Reading a nanobody interface on a phosphopantetheine-binding protein

The surface this nanobody covers is a largely helical patch on a phosphopantetheine-binding protein from Xanthomonadaceae. Isoleucines and a valine give it a hydrophobic character, with a serine, glutamates and an asparagine-bearing loop alongside. All structures and binding outcomes here come from computed models of the complex, and none is measured.

The target sequence: METTERTTLELLARELEKITDSERCPVDVSLTELGVDSINIIEMIVFCESLYGAFDPEKIEINNFTTLEGLDRQLTALTVPVVA

The starting nanobody: QVQLVESGGGLVQPGGSLRLSCAASGFTFEDHTLNWYRQVPGQGLEWVTSISPNGRTLYADSVKGRFTVSRDNPKSTVSLQMNSLKPEDTGVYYCMALRFGPPLEFHWGQGTQVTVSS

Predicted starting complex, target first:
Amino acid sequence: METTERTTLELLARELEKITDSERCPVDVSLTELGVDSINIIEMIVFCESLYGAFDPEKIEINNFTTLEGLDRQLTALTVPVVA
Amino acid sequence: QVQLVESGGGLVQPGGSLRLSCAASGFTFEDHTLNWYRQVPGQGLEWVTSISPNGRTLYADSVKGRFTVSRDNPKSTVSLQMNSLKPEDTGVYYCMALRFGPPLEFHWGQGTQVTVSS
Repeated sequence: METTERTTLELLARELEKITDSERCPVDVSLTELGVDSINIIEMIVFCESLYGAFDPEKIEINNFTTLEGLDRQLTALTVPVVA
Repeated sequence: QVQLVESGGGLVQPGGSLRLSCAASGFTFEDHTLNWYRQVPGQGLEWVTSISPNGRTLYADSVKGRFTVSRDNPKSTVSLQMNSLKPEDTGVYYCMALRFGPPLEFHWGQGTQVTVSS
């Protein structure tokens, strides 16, 4: 997969910019501070399935402090059947 | 307390129509984004459509133009009109209510079977 390094996180940020009609979404600012609402969350979940693969949405935690970086970490952990 | 109950599923031929309904109780329905997901046997959940508290709708590309989501806040129901059904629409359809408070909270129904087959 050639999208490794920081590419999933960057793709998340670019998609959120489209979803919120924003010029820039910093990856270290909470989703709440970025103005994300409930339907934006659905838009993100749908995009994340295409980016990370299938996952159980009940397994992700999104609270007042969750950032794109935090979401990327959770999704990476949930969608990779990996052990060392 | 919180309940989401889907109904309206069944067996239908390709090209046919069905209307699904989801009755909600135990939470403030009007504050939630309402969603339809489907599960095809042997696959994960696939998002189908959503409708926001203020009526904004979103559709998966595979259902655009064929499916219409609507909500009736006084009755605490969300509905899915499915037209021009195809065999690939077969699956268990779940409604889901989502609110970002924070935290993110969501409630799932138990599902209703839709089978599109000759």

Residues are numbered sequentially along each chain, without an antibody numbering scheme. Every edit is to the binder, and each trial builds on the running best, initially the starting design.

The first trial is Pro103Arg in CDR3, where the proline rests against the target's Asn63. Carrying this edit, the modelled complex appears more stable than the starting design's. Arginine keeps that contact, while the binder's Pro102 trades its packing against Asn63 and Asn64 for a backbone hydrogen bond with Asn64. Removing a proline may let the loop settle differently. Pro103Arg is carried forward.

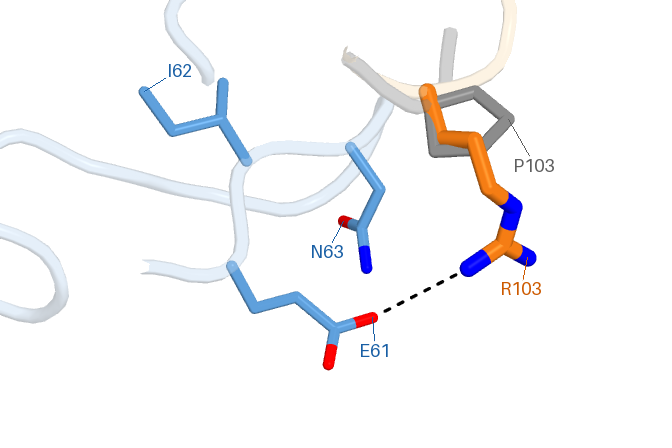
Pro103Arg near the target's Glu61, Ile62 and Asn63, with the old side chain gray, the new one orange and target residues blue. Dashes in these pictures mark polar contacts in a single prediction; some don't hold up in repeat predictions, and the text doesn't count them.

The second trial pairs Leu58Ile in CDR2 with Phe106Leu in CDR3. Leu58 lies against the target's Ile39 and Glu43, and Phe106 against its Ile45, Pro57 and Glu58. This variant may well bind as tightly as the running best, by prediction. Ile58 keeps leucine's partners, as suits a similar hydrophobic side chain, but Leu106 makes no lasting contact. The separate effects are unknown, and neither edit is kept.

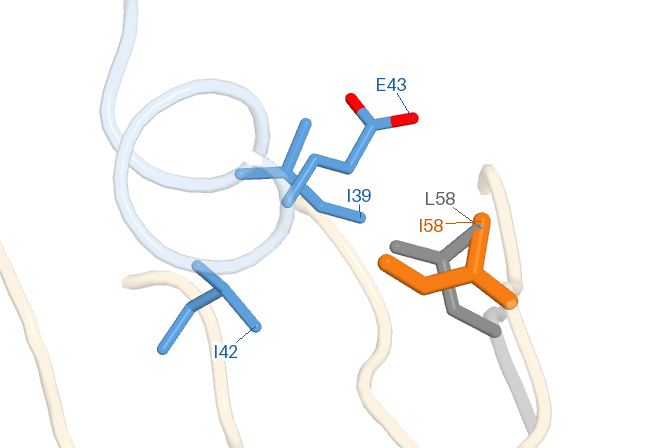
Leu58Ile beside the target's Ile39, Ile42 and Glu43.

Next comes Leu98Asn in CDR3, where leucine nestles against the target's Ser38, Ile41 and Ile42. In predicted binding, the variant is impaired. Asparagine hydrogen-bonds to the Ser38 backbone and still meets Ile42, but loses Ile41. A polar amide is probably a poor substitute for leucine among isoleucines, even with a new bond. Leu98 stays.

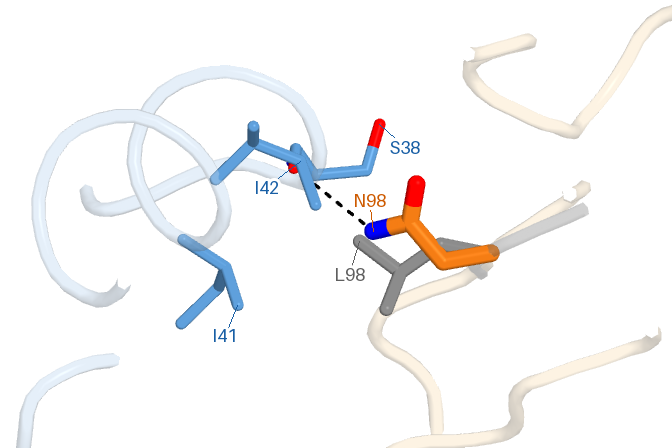
Leu98Asn with the target's Ser38, Ile41 and Ile42.

Phe100Tyr adds a hydroxyl to a CDR3 ring that contacts the target's Leu31, Val36, Ser38, Ile41, Ile62 and Asn63. With it introduced, the predicted affinity holds steady. Tyrosine retains much of the packing and hydrogen-bonds to Thr32 and the Asn63 backbone. Those bonds may only repay the cost of taking the hydroxyl out of water. Phe100 is retained.

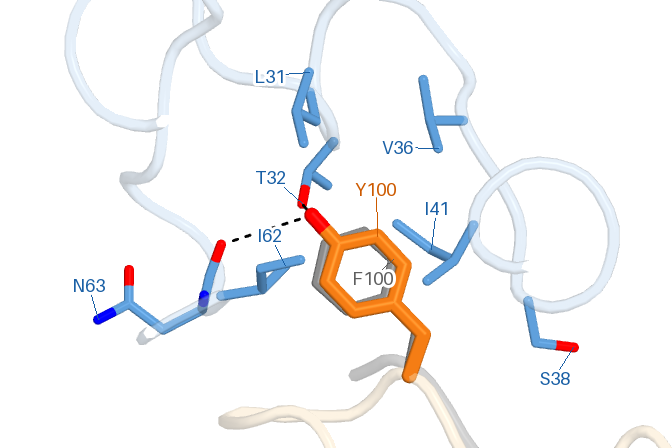
Phe100Tyr among the target's Leu31, Thr32, Val36, Ser38, Ile41, Ile62 and Asn63.

The fifth trial, Pro102Asp, alters the CDR3 residue whose backbone bonds to that of the target's Asn64. With this edit, the computed complex appears more stable than the running best. Aspartate makes the same bond, and the binder's Phe100 loses touch with Leu31, so the contacts do not explain the gain. Relief from proline's backbone constraint is one possibility. Pro102Asp joins the running best.

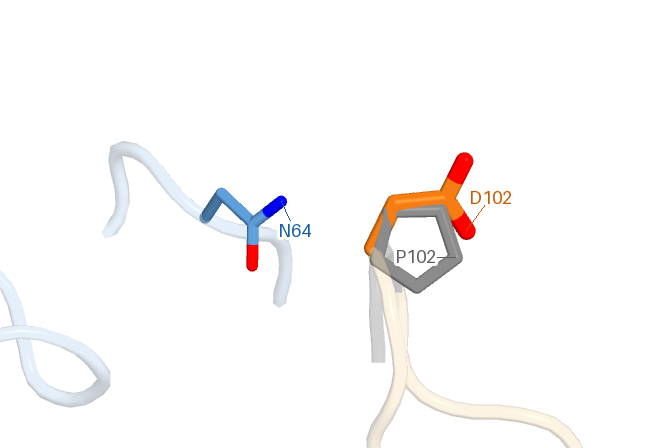
Pro102Asp next to the target's Asn64.

In CDR1, Thr33Val replaces a threonine that lies against the target's Ser38 and Ile39, hydrogen-bonding to the serine and to the isoleucine's backbone. Taken alone, this edit is predicted to leave binding about as tight as in the running best. Valine keeps the packing without those bonds, and the binder's Phe100 gains a backbone hydrogen bond to Ser38. Since valine and threonine are similar in shape, fit may matter more here than the hydroxyl. Thr33 remains.

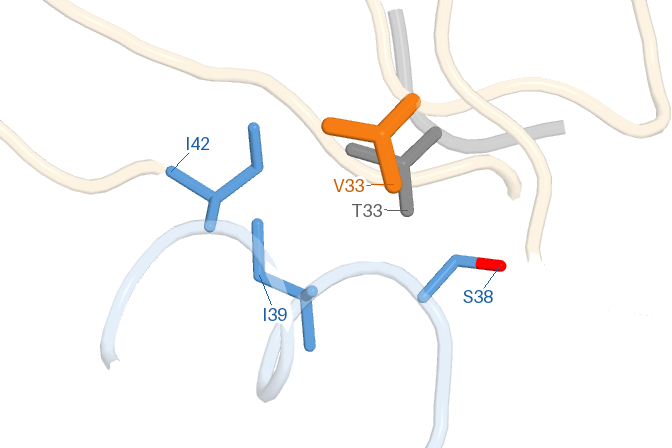
Thr33Val with the target's Ser38, Ile39 and Ile42.

The seventh trial combines His32Tyr in CDR1 with Arg99Leu in CDR3. His32 has no consistent contact with the target, and Arg99 only grazes its Ser38. Binding is computed to be impaired. The new residues are just as peripheral, but the binder's Thr33 loses its packing and hydrogen bond with Ser38, while Phe100 gains contacts. An indirect shift in the loops is plausible, though neither edit can be singled out. Both are dropped.

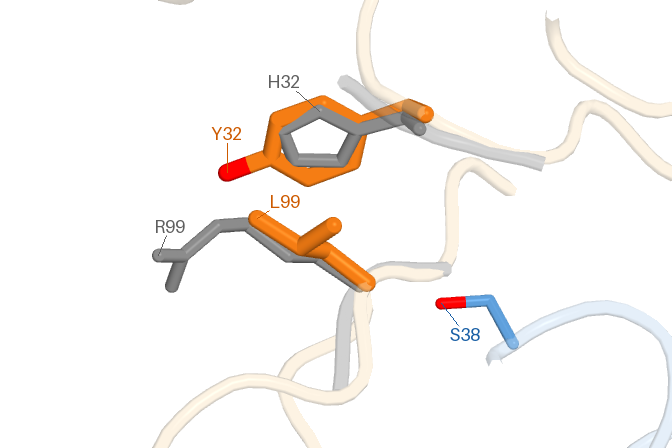
Arg99Leu and His32Tyr, shown with the target's Ser38.

Phe106Tyr modifies the CDR3 ring that now leans on the target's Pro57 and Glu58. The modelled affinity holds steady against the running best. Tyrosine preserves both contacts and adds a hydrogen bond to the Pro57 backbone. The site seems to accommodate a hydroxyl without rewarding it, and Phe106 stays.

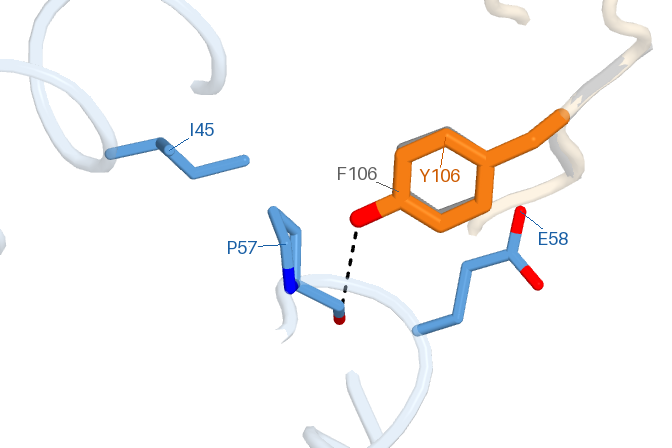
Phe106Tyr beside the target's Ile45, Pro57 and Glu58.

The ninth trial makes Arg99Tyr and Asp102Thr together in CDR3. Arg99 brushes the target's Ser38, and Asp102 holds the backbone bond to its Asn64. Carrying both edits, the predicted complex appears more stable than the running best. Tyr99 makes no persistent contact and Thr102 keeps the same bond, so the contacts offer no explanation, and neither edit can take the credit alone. Both are carried forward.

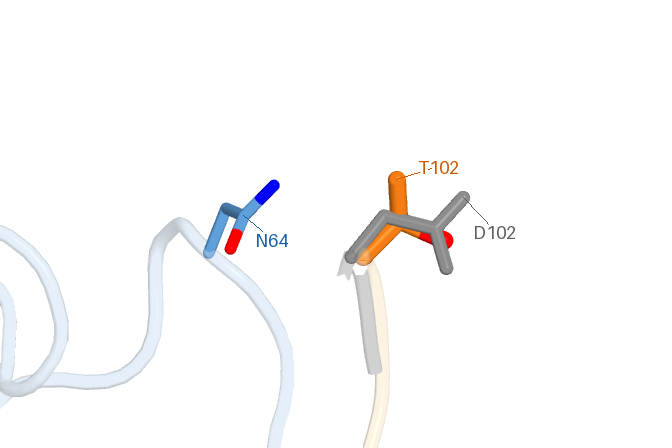
Asp102Thr next to the target's Asn64.

Thr102Glu then puts a negative charge on the residue bonded to the backbone of the target's Asn64. This variant is expected to bind about as tightly as the running best. Glutamate maintains the bond, as proline, aspartate and threonine do. A main-chain interaction plausibly leaves considerable freedom in the side chain. Thr102 is retained.

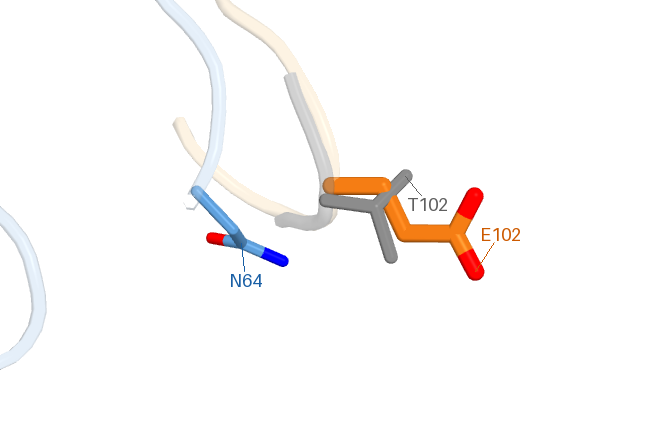
Thr102Glu with the target's Asn64.

Leu58Asn changes the CDR2 leucine that covers the target's Ile39 and Glu43. For predicted binding, this variant is impaired. Asparagine loses Ile39 and only skims Glu43, and the binder's Thr33 rearranges its hydrogen bonds. The likely cost is the loss of hydrophobic cover over Ile39, which both leucine and isoleucine provide. The edit is discarded.

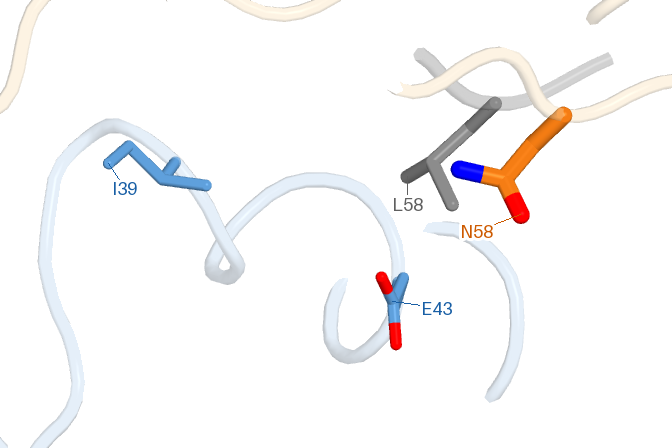
Leu58Asn beside the target's Ile39 and Glu43.

The twelfth trial is Phe106Ile, again at the ring resting on the target's Pro57 and Glu58. With it introduced, the computed affinity falls. Isoleucine still touches both, while the binder's Thr33 loses its hydrogen bonds and Ser50 parts from the target's Ile39. Simply lacking a ring is an incomplete explanation, because leucine is tolerated here alongside Leu58Ile. Isoleucine's branching close to the backbone may suit the loop less well. Phe106 remains.

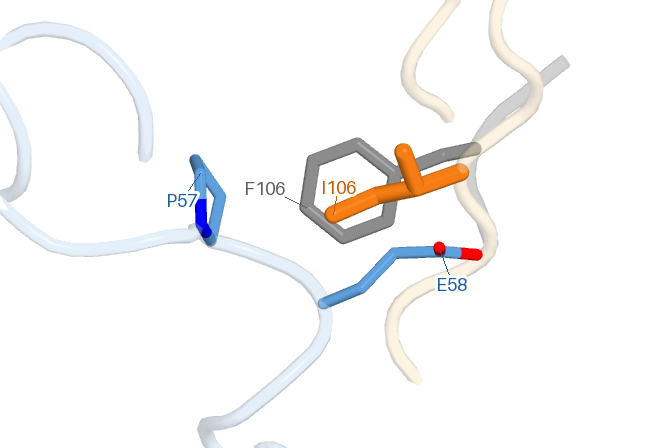
Phe106Ile against the target's Pro57 and Glu58.

Leu58Asp returns to the CDR2 contact with the target's Ile39 and Glu43. With this edit, the modelled complex appears far less stable than the running best. Aspartate gives up the packing and places its negative charge close to Glu43. Asparagine is nearly the same size and costs less, which suggests that repulsion adds to the loss of hydrophobic contact. Leu58 stays.

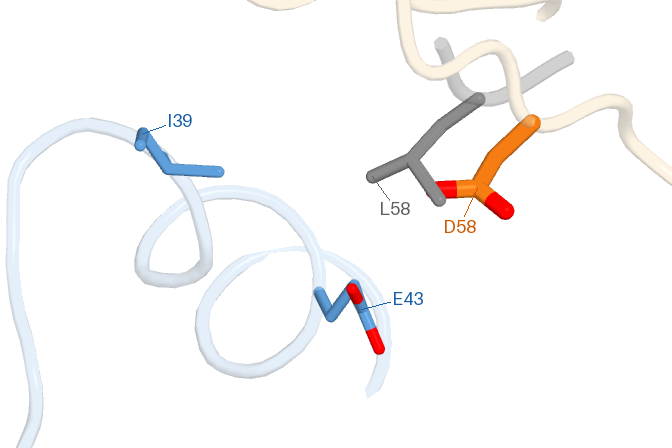
Leu58Asp near the target's Ile39 and Glu43.

Also in CDR2, Arg56His replaces the arginine that forms a salt bridge with the target's Glu43. Taken alone, this variant may well bind less tightly than the running best, the models suggest. Histidine makes only glancing contact with Ile39, and the binder's Thr33 and Ser50 lose contacts too. Shorter and mostly uncharged, histidine probably cannot stand in for arginine opposite the glutamate. Arg56 is retained.

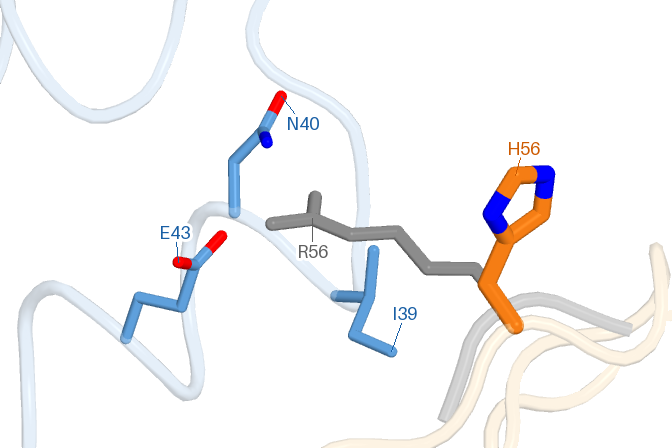
Arg56His with the target's Ile39, Asn40 and Glu43.

Phe100Gly removes the CDR3 side chain that, in the current model, sits against the target's Ser38, Ile62 and Asn63. Predicted binding is severely impaired. Glycine keeps only a faint contact with Ser38, and the binder's Arg103 comes away from Asn63. Given that tyrosine serves as well as phenylalanine, the ring probably both fills this space and steadies a loop that glycine leaves more flexible. The edit is dropped.

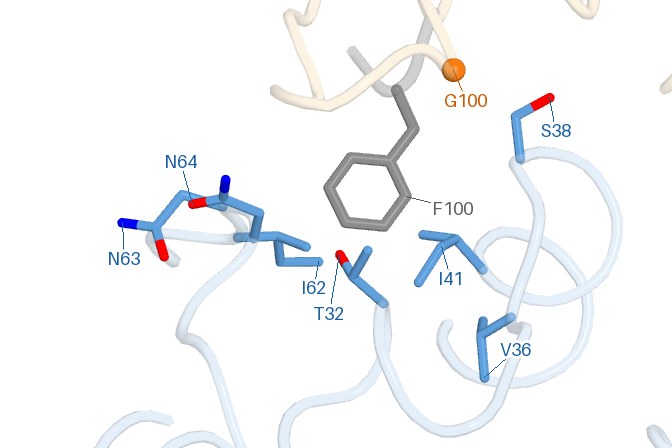
Phe100Gly among the target's Thr32, Val36, Ser38, Ile41, Ile62, Asn63 and Asn64.

Thr33Tyr puts a ring in place of the CDR1 threonine bonded to the target's Ser38 and Ile39. With it introduced, the predicted affinity falls sharply. Tyrosine lacks those hydrogen bonds but extends its reach to Asn40 and Ile42. Meanwhile, the binder's Trp47 loses Ile42, and Ser50 and Ser52 lose Ile39. Valine also lacks the bonds and is tolerated, so bulk that displaces neighbors is the likelier cause. Thr33 stays.

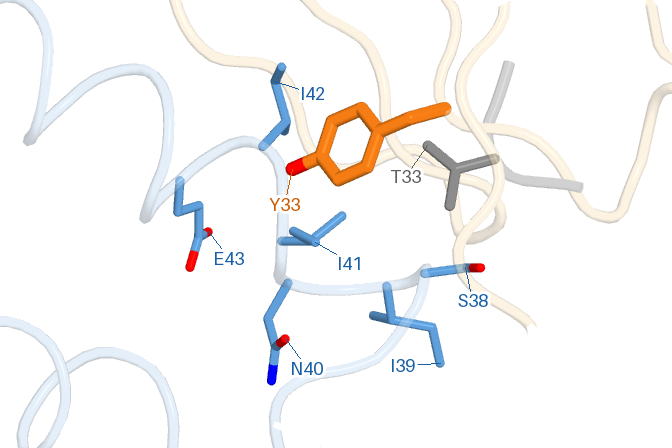
Thr33Tyr beside the target's Ser38, Ile39, Asn40, Ile41, Ile42 and Glu43.

The seventeenth trial couples Ser52Ala in CDR2 with Phe106Ala in CDR3. Ser52 touches the target's Ile39, and Phe106 its Pro57 and Glu58. Carrying both edits, the computed complex appears less stable than the running best. Ala52 still meets Ile39, whereas Ala106 scarcely reaches Glu58, and the binder's Thr33 loses some contacts. Lost packing at 106 is a tempting explanation, but the edits are not separated, and the earlier Leu106 variant loses that packing with no net penalty. Neither edit is kept.

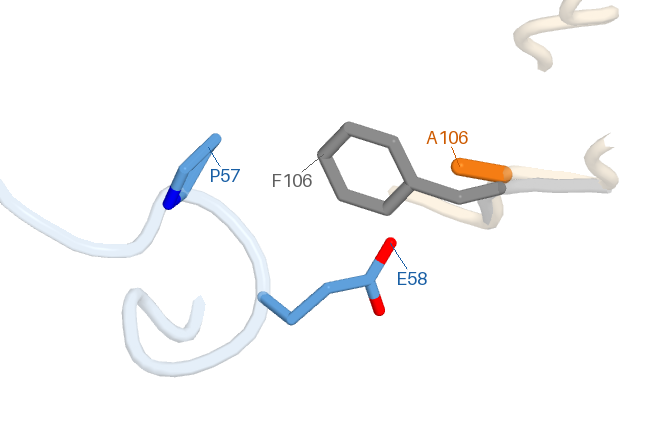
Phe106Ala with the target's Pro57 and Glu58.

The best design overall comes from the ninth trial and differs from the start by Arg99Tyr, Pro102Thr and Pro103Arg, all in CDR3. It is predicted to bind far better than the starting nanobody, and its interface is modelled with confidence.

Its sequence: QVQLVESGGGLVQPGGSLRLSCAASGFTFEDHTLNWYRQVPGQGLEWVTSISPNGRTLYADSVKGRFTVSRDNPKSTVSLQMNSLKPEDTGVYYCMALYFGTRLEFHWGQGTQVTVSS

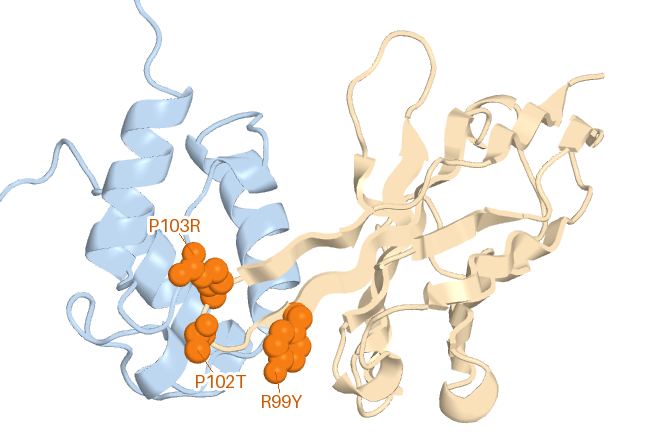
The whole final complex, with the target pale blue, the binder pale orange and the side chains that differ from the start as orange spheres.

Against this target, the predictions favor hydrophobic cover for the helical isoleucines: leucine at binder position 98 over Ile41 and Ile42, and leucine or possibly isoleucine at 58 over Ile39. They favor arginine at 56 opposite the target's Glu43, an aromatic ring at 100, and a compact threonine or valine at 33. Phenylalanine or tyrosine is the best-supported choice at 106, against the target's Pro57 and Glu58. The binder's Asn35, Trp47, Leu104 and Trp108 also form part of the interface, but are untested.

Along the target's loop from Ile62 to Asn64, the models favor backbone pairing with CDR3, with arginine at 103 and a non-proline residue such as threonine or glutamate at 102, here accompanied by Tyr99. They disfavor small polar residues at 58 and 98, especially an acid beside Glu43, as well as a bulky ring at 33, histidine at 56, glycine at 100 and isoleucine at 106. Extra side-chain hydrogen bonds bring no predicted gain at 98, 100 or 106, so preserving shape and hydrophobic contact looks the better guide.